Student: What makes this site hard to bind? I see greasy residues and charged ones of both signs crowded together.

Tutor: That mixture is the problem. The target is a TIGR04540 family protein from Streptococcus, possibly one domain of it. Its site offers small patches for packing, around L18, T19 and V26, but these sit among acidic E9 and E23 and basic R25, R68 and K69. A binder has to cover the patches and also place the right charge beside each charged residue. Everything we discuss, structures and verdicts alike, is a prediction model's opinion of the interface and not a laboratory measurement.

Student: Here are the two chains we start from, the second being a 93-residue minibinder.
Target sequence: MSSIFDKYEYVAYPATVLTLTSELRVIIDDYREGKLDNREIEEIILFYANNNKEKLFDEDELNITVQRKLGKQRLNVLRNILKNNQK
Starting binder sequence: SLERLERRLKRKKRVLRAMKEFYVEVIEENKEDEEEAEETGDWEEFKAKKAEAEGELEEIEELIEELKDEIKYLKREIREAKREEEREEHHHQ

Predicted structure:
Amino acid sequence: MSSIFDKYEYVAYPATVLTLTSELRVIIDDYREGKLDNREIEEIILFYANNNKEKLFDEDELNITVQRKLGKQRLNVLRNILKNNQK
Amino acid sequence: SLERLERRLKRKKRVLRAMKEFYVEVIEENKEDEEEAEETGDWEEFKAKKAEAEGELEEIEELIEELKDEIKYLKREIREAKREEEREEHHHQ
Repeated sequence: MSSIFDKYEYVAYPATVLTLTSELRVIIDDYREGKLDNREIEEIILFYANNNKEKLFDEDELNITVQRKLGKQRLNVLRNILKNNQK
Repeated sequence: SLERLERRLKRKKRVLRAMKEFYVEVIEENKEDEEEAEETGDWEEFKAKKAEAEGELEEIEELIEELKDEIKYLKREIREAKREEEREEHHHQ
């Protein structure tokens, strides 16, 4: 099996913060609809955190564009996953 | 395969929808910023925010056009894949 990104046709290396955020929006919606399980969304989010760090974060905080464009509910999902897998 | 192409098309349409929502959100935020400037009189702050919004809208517009082009390409590929399946099925029968 290829990567989880190939399985669901998600983009692993979004070129910009905006494209990263649009991917996250769709991915988190898929998770909330039950199309992704907890393990799968954790793998995706951690991959972005490790391989797209400069777009996902501004220093030690989530990029402000990501925070604004996801909205509160999706942002809570993202924050919980990152918190549970901190360090 | 045809199934993979159709999944990609659905995916790209969802991403396009999200990007169009971003566009609307930037416009709405800038409108709120203008209303705030009218109340406070701080038009220099609004001018800076407007310049940022205009830059973001340009980027979003470019991404929207790219997504639309990708969707058109995928639709063409799907039509070709369907014609190929129909031709192979007809040929075997």

Tutor: In the starting model, two binder helices do the work. Helix 1 runs from arginines near target E9 to F22 and several glutamates near target R25, R68 and K69. Helix 2 adds E56, E59, I60 and L63, mostly around target L18.

Student: The first mutant is R8D, a charge reversal near the start of helix 1. How does it fare?

Tutor: It is a better predicted binder, so D8 joins the baseline. R8 lies against target E9 and pairs with its charge, while D8 has no lasting contact with the target. Binder K10 now forms the salt bridge with E9, and binder R11 gains a hydrogen bond to the backbone of F5 but loses its salt bridge with E23. These contacts show that K10 can replace R8 at E9, but they don't clearly explain the gain.

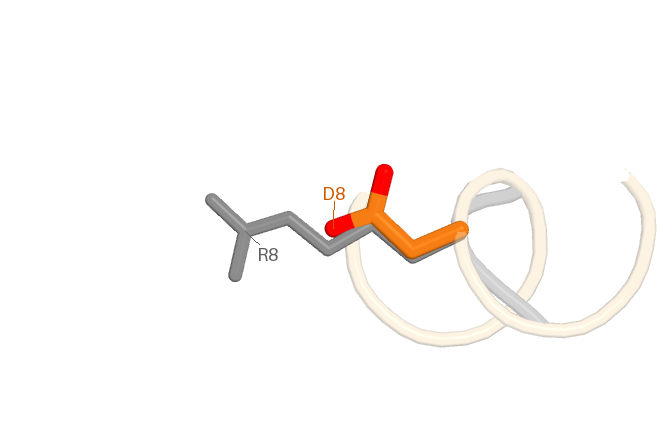
Close-up of R8D, with the old side chain gray and the new one orange, the old binder laid onto the new pose; no target residue is close enough to be drawn. Only one of the repeated predictions is pictured each time, with dashes for its possible hydrogen bonds; the text follows the consensus of the predictions, so the two can differ.

Student: Next is R14Q, further along helix 1. Glutamine is still polar, but it has no charge.

Tutor: Predicted affinity falls sharply, and R14 stays. In the baseline, R14 hydrogen-bonds to the backbone of target E9 and forms a salt bridge with target E23. Q14 keeps neither. R11 picks up a bond to the E9 backbone, yet K10 loses its salt bridge with E9. The likely reason is that a neutral side chain cannot pair with E23 as arginine does.

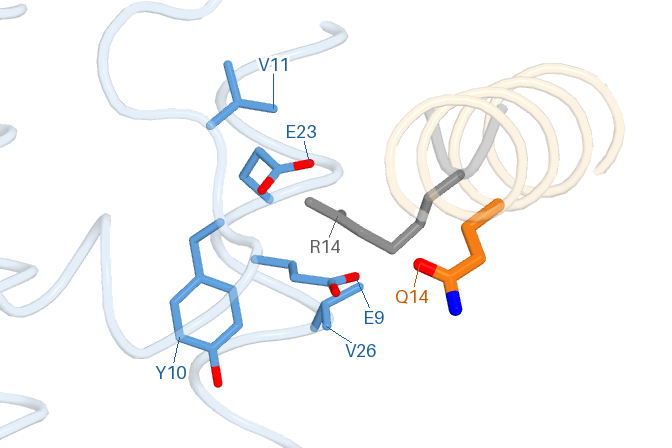
Close-up of R14Q with target residues E9, Y10, V11, E23 and V26.

Student: What about R14H, which puts an aromatic ring at the same position?

Tutor: This mutant is also computed to be strongly unfavorable, so the baseline is unchanged. H14 rests against target V26, but both the bond to the E9 backbone and the salt bridge with E23 are gone. Contact with V26 probably does not make up for those polar links.

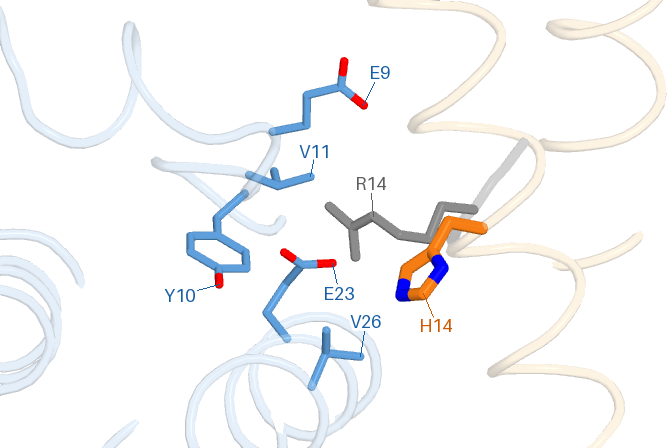
Close-up of R14H with target residues E9, Y10, V11, E23 and V26.

Student: F22I is a swap of one hydrophobic residue for another, in the middle of helix 1. Does the shape matter?

Tutor: Very much, it seems: predicted affinity drops by a large margin, and F22 is retained. The phenylalanine touches target L18, T21, S22, R25 and K69. With I22, the model does not settle on a placement we can trust, so there are no new contacts to compare. A plausible inference is that isoleucine is too small to span that group of residues.

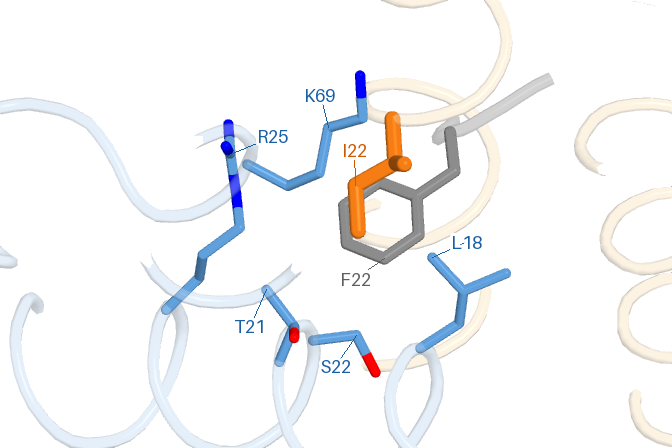
Close-up of F22I with target residues L18, T21, S22, R25 and K69.

Student: R11I removes a positive charge from the stretch of helix 1 near E9. Does that help or hurt?

Tutor: The substitution is computed to be favorable, and I11 enters the baseline. R11 hydrogen-bonds to the backbone of target F5 and Y10 and lies along E9 and V11. I11 keeps only the contact with E9. Meanwhile binder R7 gains hydrogen bonds to the backbone of F5 and Y8, though binder V15 loses its contact with T19. Perhaps the smaller, uncharged side chain leaves R7 free to do the polar work.

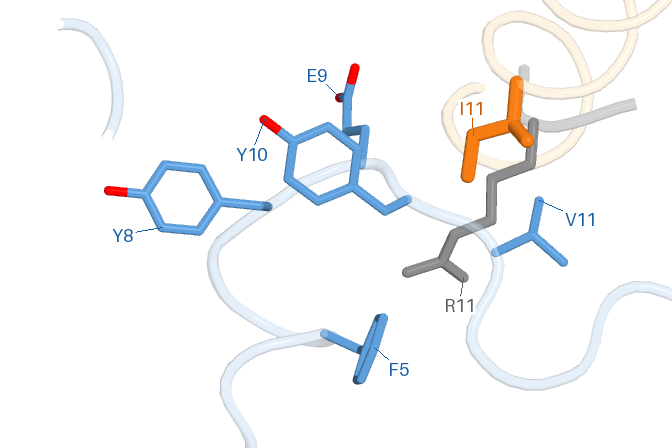
Close-up of R11I with target residues F5, Y8, E9, Y10 and V11.

Student: Then comes E86R, a charge reversal late in helix 2.

Tutor: Predicted affinity hardly moves, so E86 stays. Neither side chain has a lasting contact with the target, which fits a position outside the interface.

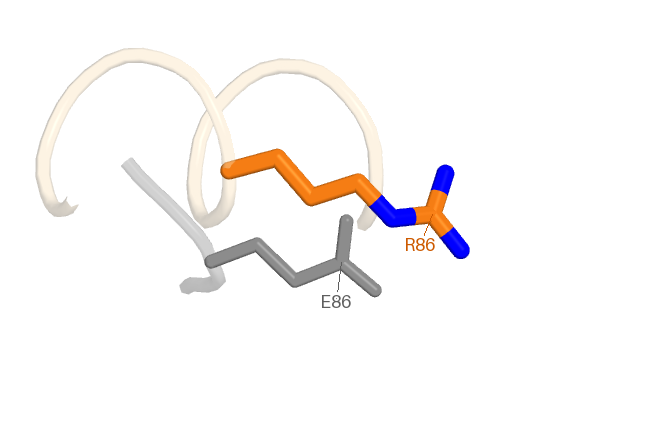
Close-up of E86R; no target residue is close enough to be drawn.

Student: M19T shortens a side chain on helix 1 and makes it more polar. What does the model say?

Tutor: The mutant is a poorer predicted binder, and M19 remains. The methionine covers target L18 and T19, whereas T19 of the binder reaches neither in a lasting way. Threonine is probably too short to fill the space.

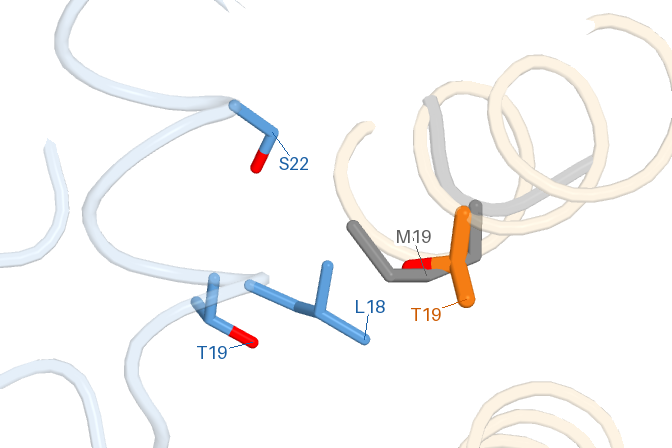
Close-up of M19T with target residues L18, T19 and S22.

Student: V26D puts an acid on helix 1, on the binder's side. Is that a good place for one?

Tutor: Yes, by the model's account: predicted affinity increases, and D26 is carried forward. The binder's V26 makes only a glancing contact with target K69. D26 forms salt bridges with both R68 and K69. Nearby, binder E25 gains a salt bridge with K69, while E56 gives up its own and settles against L18. The simplest inference is that a negative charge suits this basic corner better than a greasy side chain.

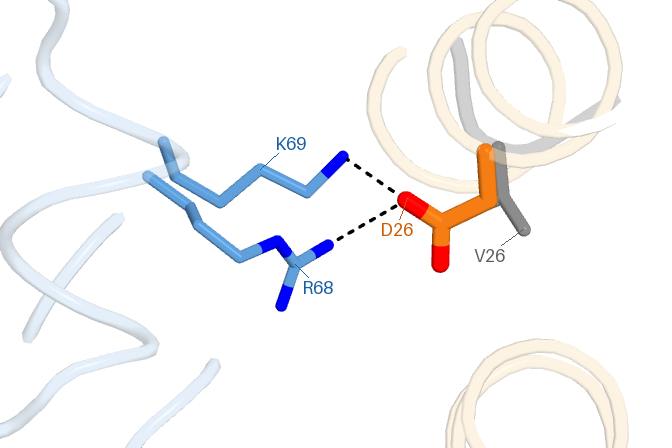
Close-up of V26D with target residues R68 and K69.

Student: So is the charge itself essential? D26T keeps a polar group there without it.

Tutor: Predicted affinity stays about level, and the baseline keeps D26. T26 exchanges the two salt bridges for a hydrogen bond to target K69. Around it, E56 regains a salt bridge with K69 as E25 loses one, and I60 comes to rest on L18. Those neighboring changes may offset the missing charge, so a polar side chain seems sufficient here.

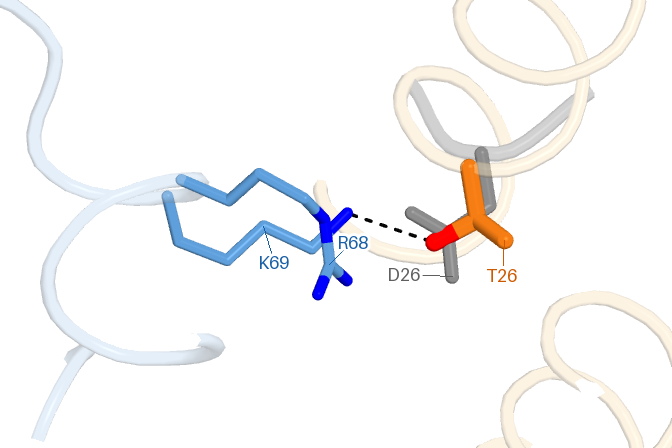
Close-up of D26T with target residues R68 and K69.

Student: V15L adds a little hydrophobic bulk on helix 1.

Tutor: It makes no real difference to predicted affinity, and V15 stays. The valine only grazes target T19, S22 and E23, while L15 sits more firmly against T19. That extra contact appears to be worth little.

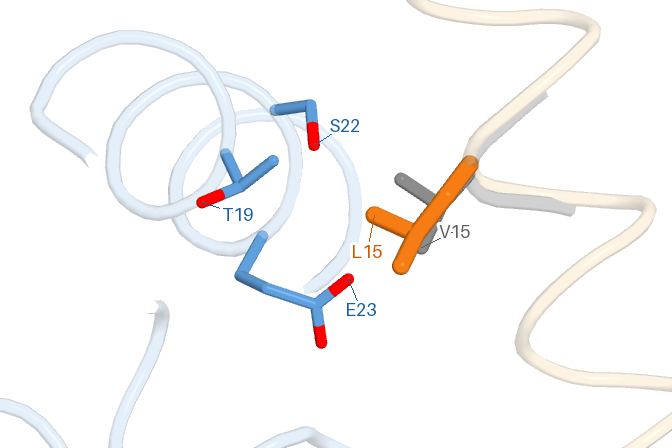
Close-up of V15L with target residues T19, S22 and E23.

Student: Now helix 2, with E59Y. Tyrosine offers a large ring next to L18.

Tutor: Predicted affinity decreases, so E59 is kept. E59 already lies against target L18, and Y59 touches both L18 and T16. Binder E56, however, loses its contact with L18. The larger ring may be crowding its neighbor, but the contacts explain this result only in part.

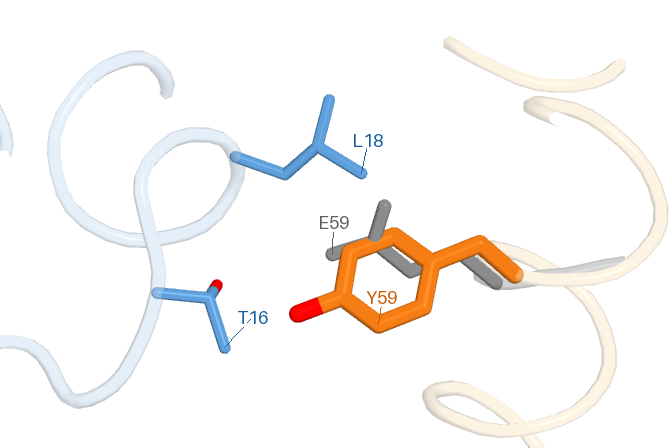
Close-up of E59Y with target residues T16 and L18.

Student: Back to position 14, with R14F. Could a fully hydrophobic ring do well beside V26?

Tutor: It is computed to be unfavorable, and R14 holds its place. In the current baseline, R14 has three roles: a hydrogen bond to the E9 backbone, a salt bridge with E23 and contact with V26. F14 preserves only the last. Binder R7 and I11 also lose their contacts with E9. Again, packing alone probably cannot replace the polar links.

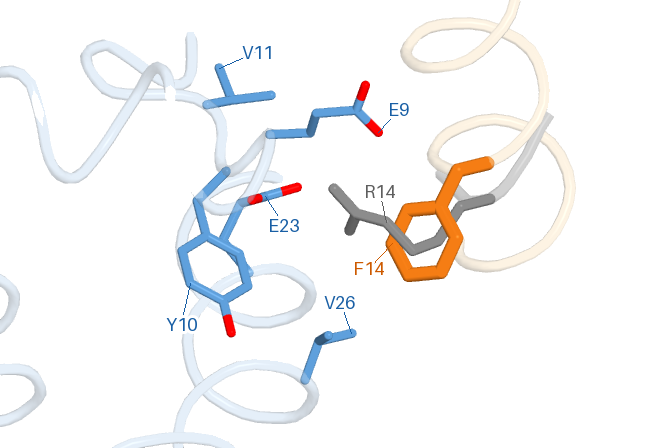
Close-up of R14F with target residues E9, Y10, V11, E23 and V26.

Student: I11R restores the original arginine, now in a changed background. Does it matter any more?

Tutor: It does, since predicted affinity falls and I11 stays. R11 hydrogen-bonds to the backbone of target F5 and E9 and still touches E9, so it has more contacts of its own than isoleucine. But R7 loses its bonds to the backbone of F5 and Y8. This agrees with the earlier inference that an arginine here interferes with R7.

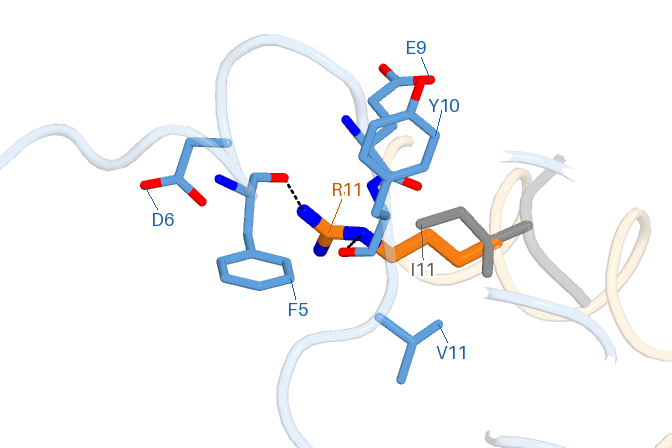
Close-up of I11R with target residues F5, D6, E9, Y10 and V11.

Student: K47E reverses a charge near the start of helix 2.

Tutor: The prediction is essentially unchanged, and K47 remains. Neither lysine nor glutamate makes a lasting contact with the target, so this position appears to be a bystander.

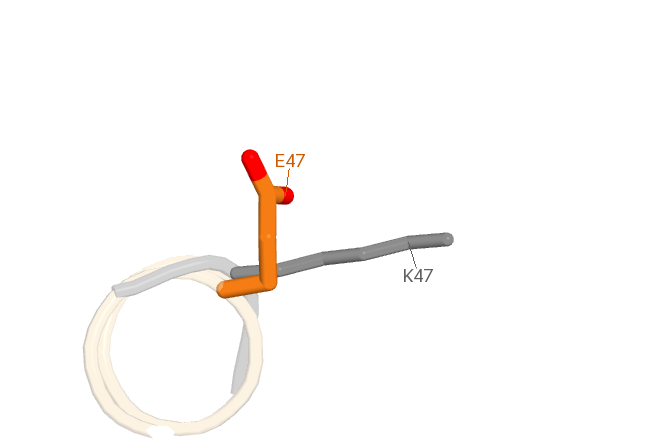
Close-up of K47E; no target residue is close enough to be drawn.

Student: R14K keeps the positive charge at position 14. Is the charge enough?

Tutor: Apparently not, because this mutant is a poorer predicted binder and R14 stays. K14 retains the hydrogen bond to the E9 backbone but loses both the salt bridge with E23 and the contact with V26. I11 also loses its contact with E9. Lysine seems unable to cover all of arginine's roles at once.

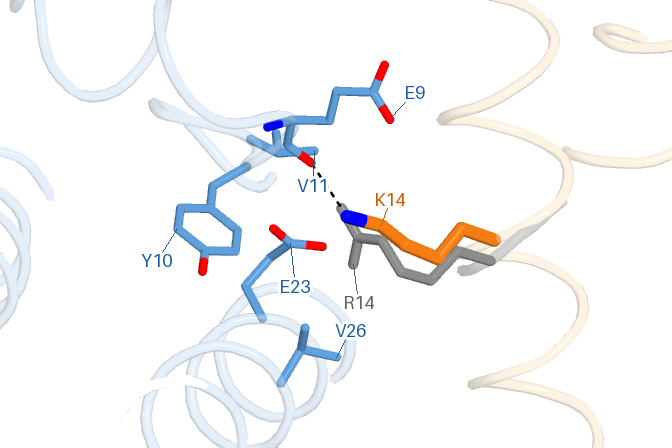
Close-up of R14K with target residues E9, Y10, V11, E23 and V26.

Student: M19S puts an even smaller polar residue at position 19.

Tutor: Predicted affinity falls steeply, and M19 is kept. S19 loses the methionine's contacts with target L18 and T19. In helix 2, I60 moves onto L18 while E59 comes off it. As with threonine, the likely problem is too little greasy bulk.

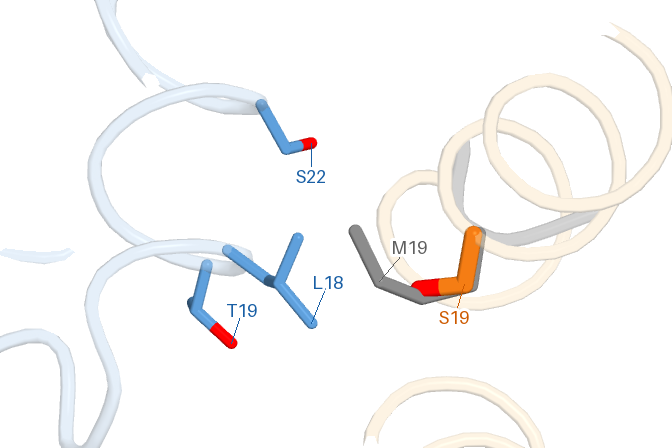
Close-up of M19S with target residues L18, T19 and S22.

Student: E56N, on helix 2, removes a charge but keeps a similar size.

Tutor: It is computed to be unfavorable, so E56 remains. The glutamate touches target L18 and forms a salt bridge with R68, whereas N56 has only a hydrogen bond to T65. Binder D33 gains a salt bridge with R68, but D26 loses its own, and M19 loses its contact with T19. Neutral asparagine probably cannot replace an acid facing R68.

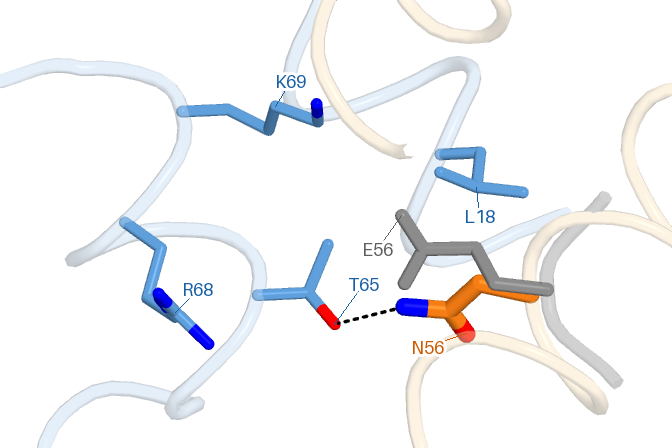
Close-up of E56N with target residues L18, T65, R68 and K69.

Student: F22L tries another branched aliphatic residue where phenylalanine sits.

Tutor: Predicted affinity drops, and F22 stays. L22 still lies against target R25 and K69 but no longer touches L18, T21 or S22, and the hydrogen bond from the residue's own backbone to K69 disappears. Leucine likely covers too little of the surface that the aromatic ring reaches.

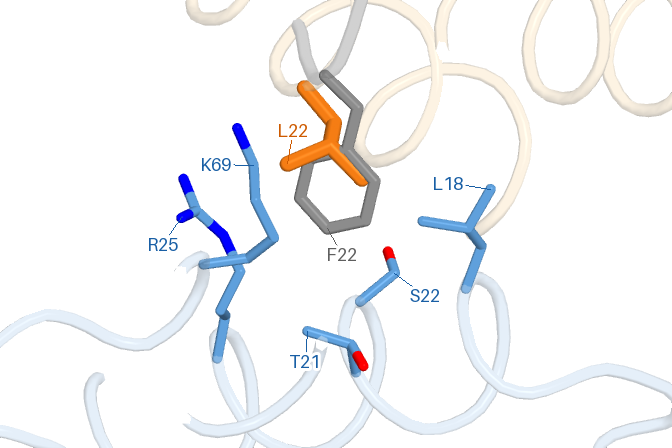
Close-up of F22L with target residues L18, T21, S22, R25 and K69.

Student: And D8R, which returns position 8 to arginine?

Tutor: The two are predicted to bind about equally well, so the baseline keeps D8. R8 regains both its contact and its salt bridge with target E9, yet nothing is gained overall. Since K10 already pairs with E9 in the baseline, a second partner may be redundant.

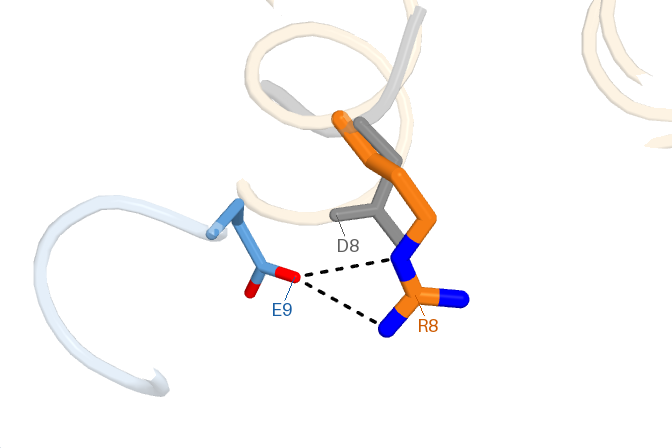
Close-up of D8R, the old binder laid onto the new pose, with target residue E9.

Student: Where does that leave the design?

Tutor: The best design overall is the baseline carrying R8D, R11I and V26D, and its predicted affinity is far higher than that of the start.
Final binder sequence: SLERLERDLKIKKRVLRAMKEFYVEDIEENKEDEEEAEETGDWEEFKAKKAEAEGELEEIEELIEELKDEIKYLKREIREAKREEEREEHHHQ

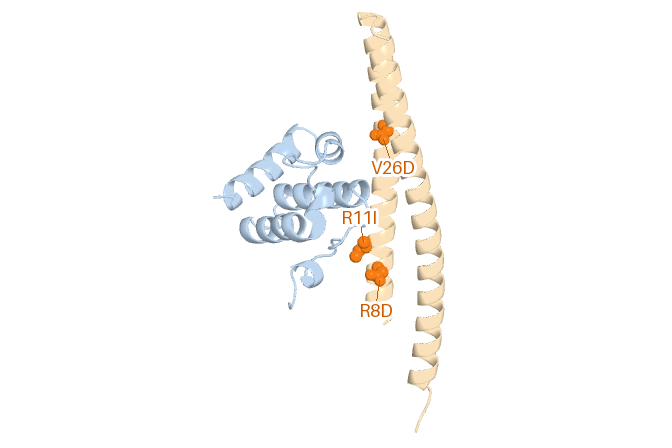
The whole final complex, with the target pale blue, the binder pale orange and the side chains that differ from the start shown as orange spheres.

Student: So what does this target want from a binder?

Tutor: The predictions favor arginine at position 14 above all, because it reaches the E9 backbone, E23 and V26 together; glutamine, histidine, phenylalanine and lysine all do worse. They favor phenylalanine at 22, where isoleucine and leucine both lose, and methionine at 19 over threonine or serine.

Near target R68 and K69, the binder should present acidic or at least polar groups. Aspartate at 26 improves on valine, though threonine does about as well, and glutamate at 56 beats asparagine. E21, E25 and E29 also form salt bridges with the basic residues, but no substitution tests them.

Near target E9, R7 and K10 supply positive charge, also untested. Isoleucine at 11 is favored over arginine in both directions of the swap, perhaps because it leaves R7 free. Position 8 is less clear: aspartate helps at first, but arginine is its equal once the other changes are in place.

Around L18, glutamate at 59 is preferred to tyrosine, so a bigger ring is not automatically better. What to avoid, then, is trimming the bulk at 19 or 22, giving up the arginine at 14, or judging a substitution by its own contacts without checking what its neighbors lose.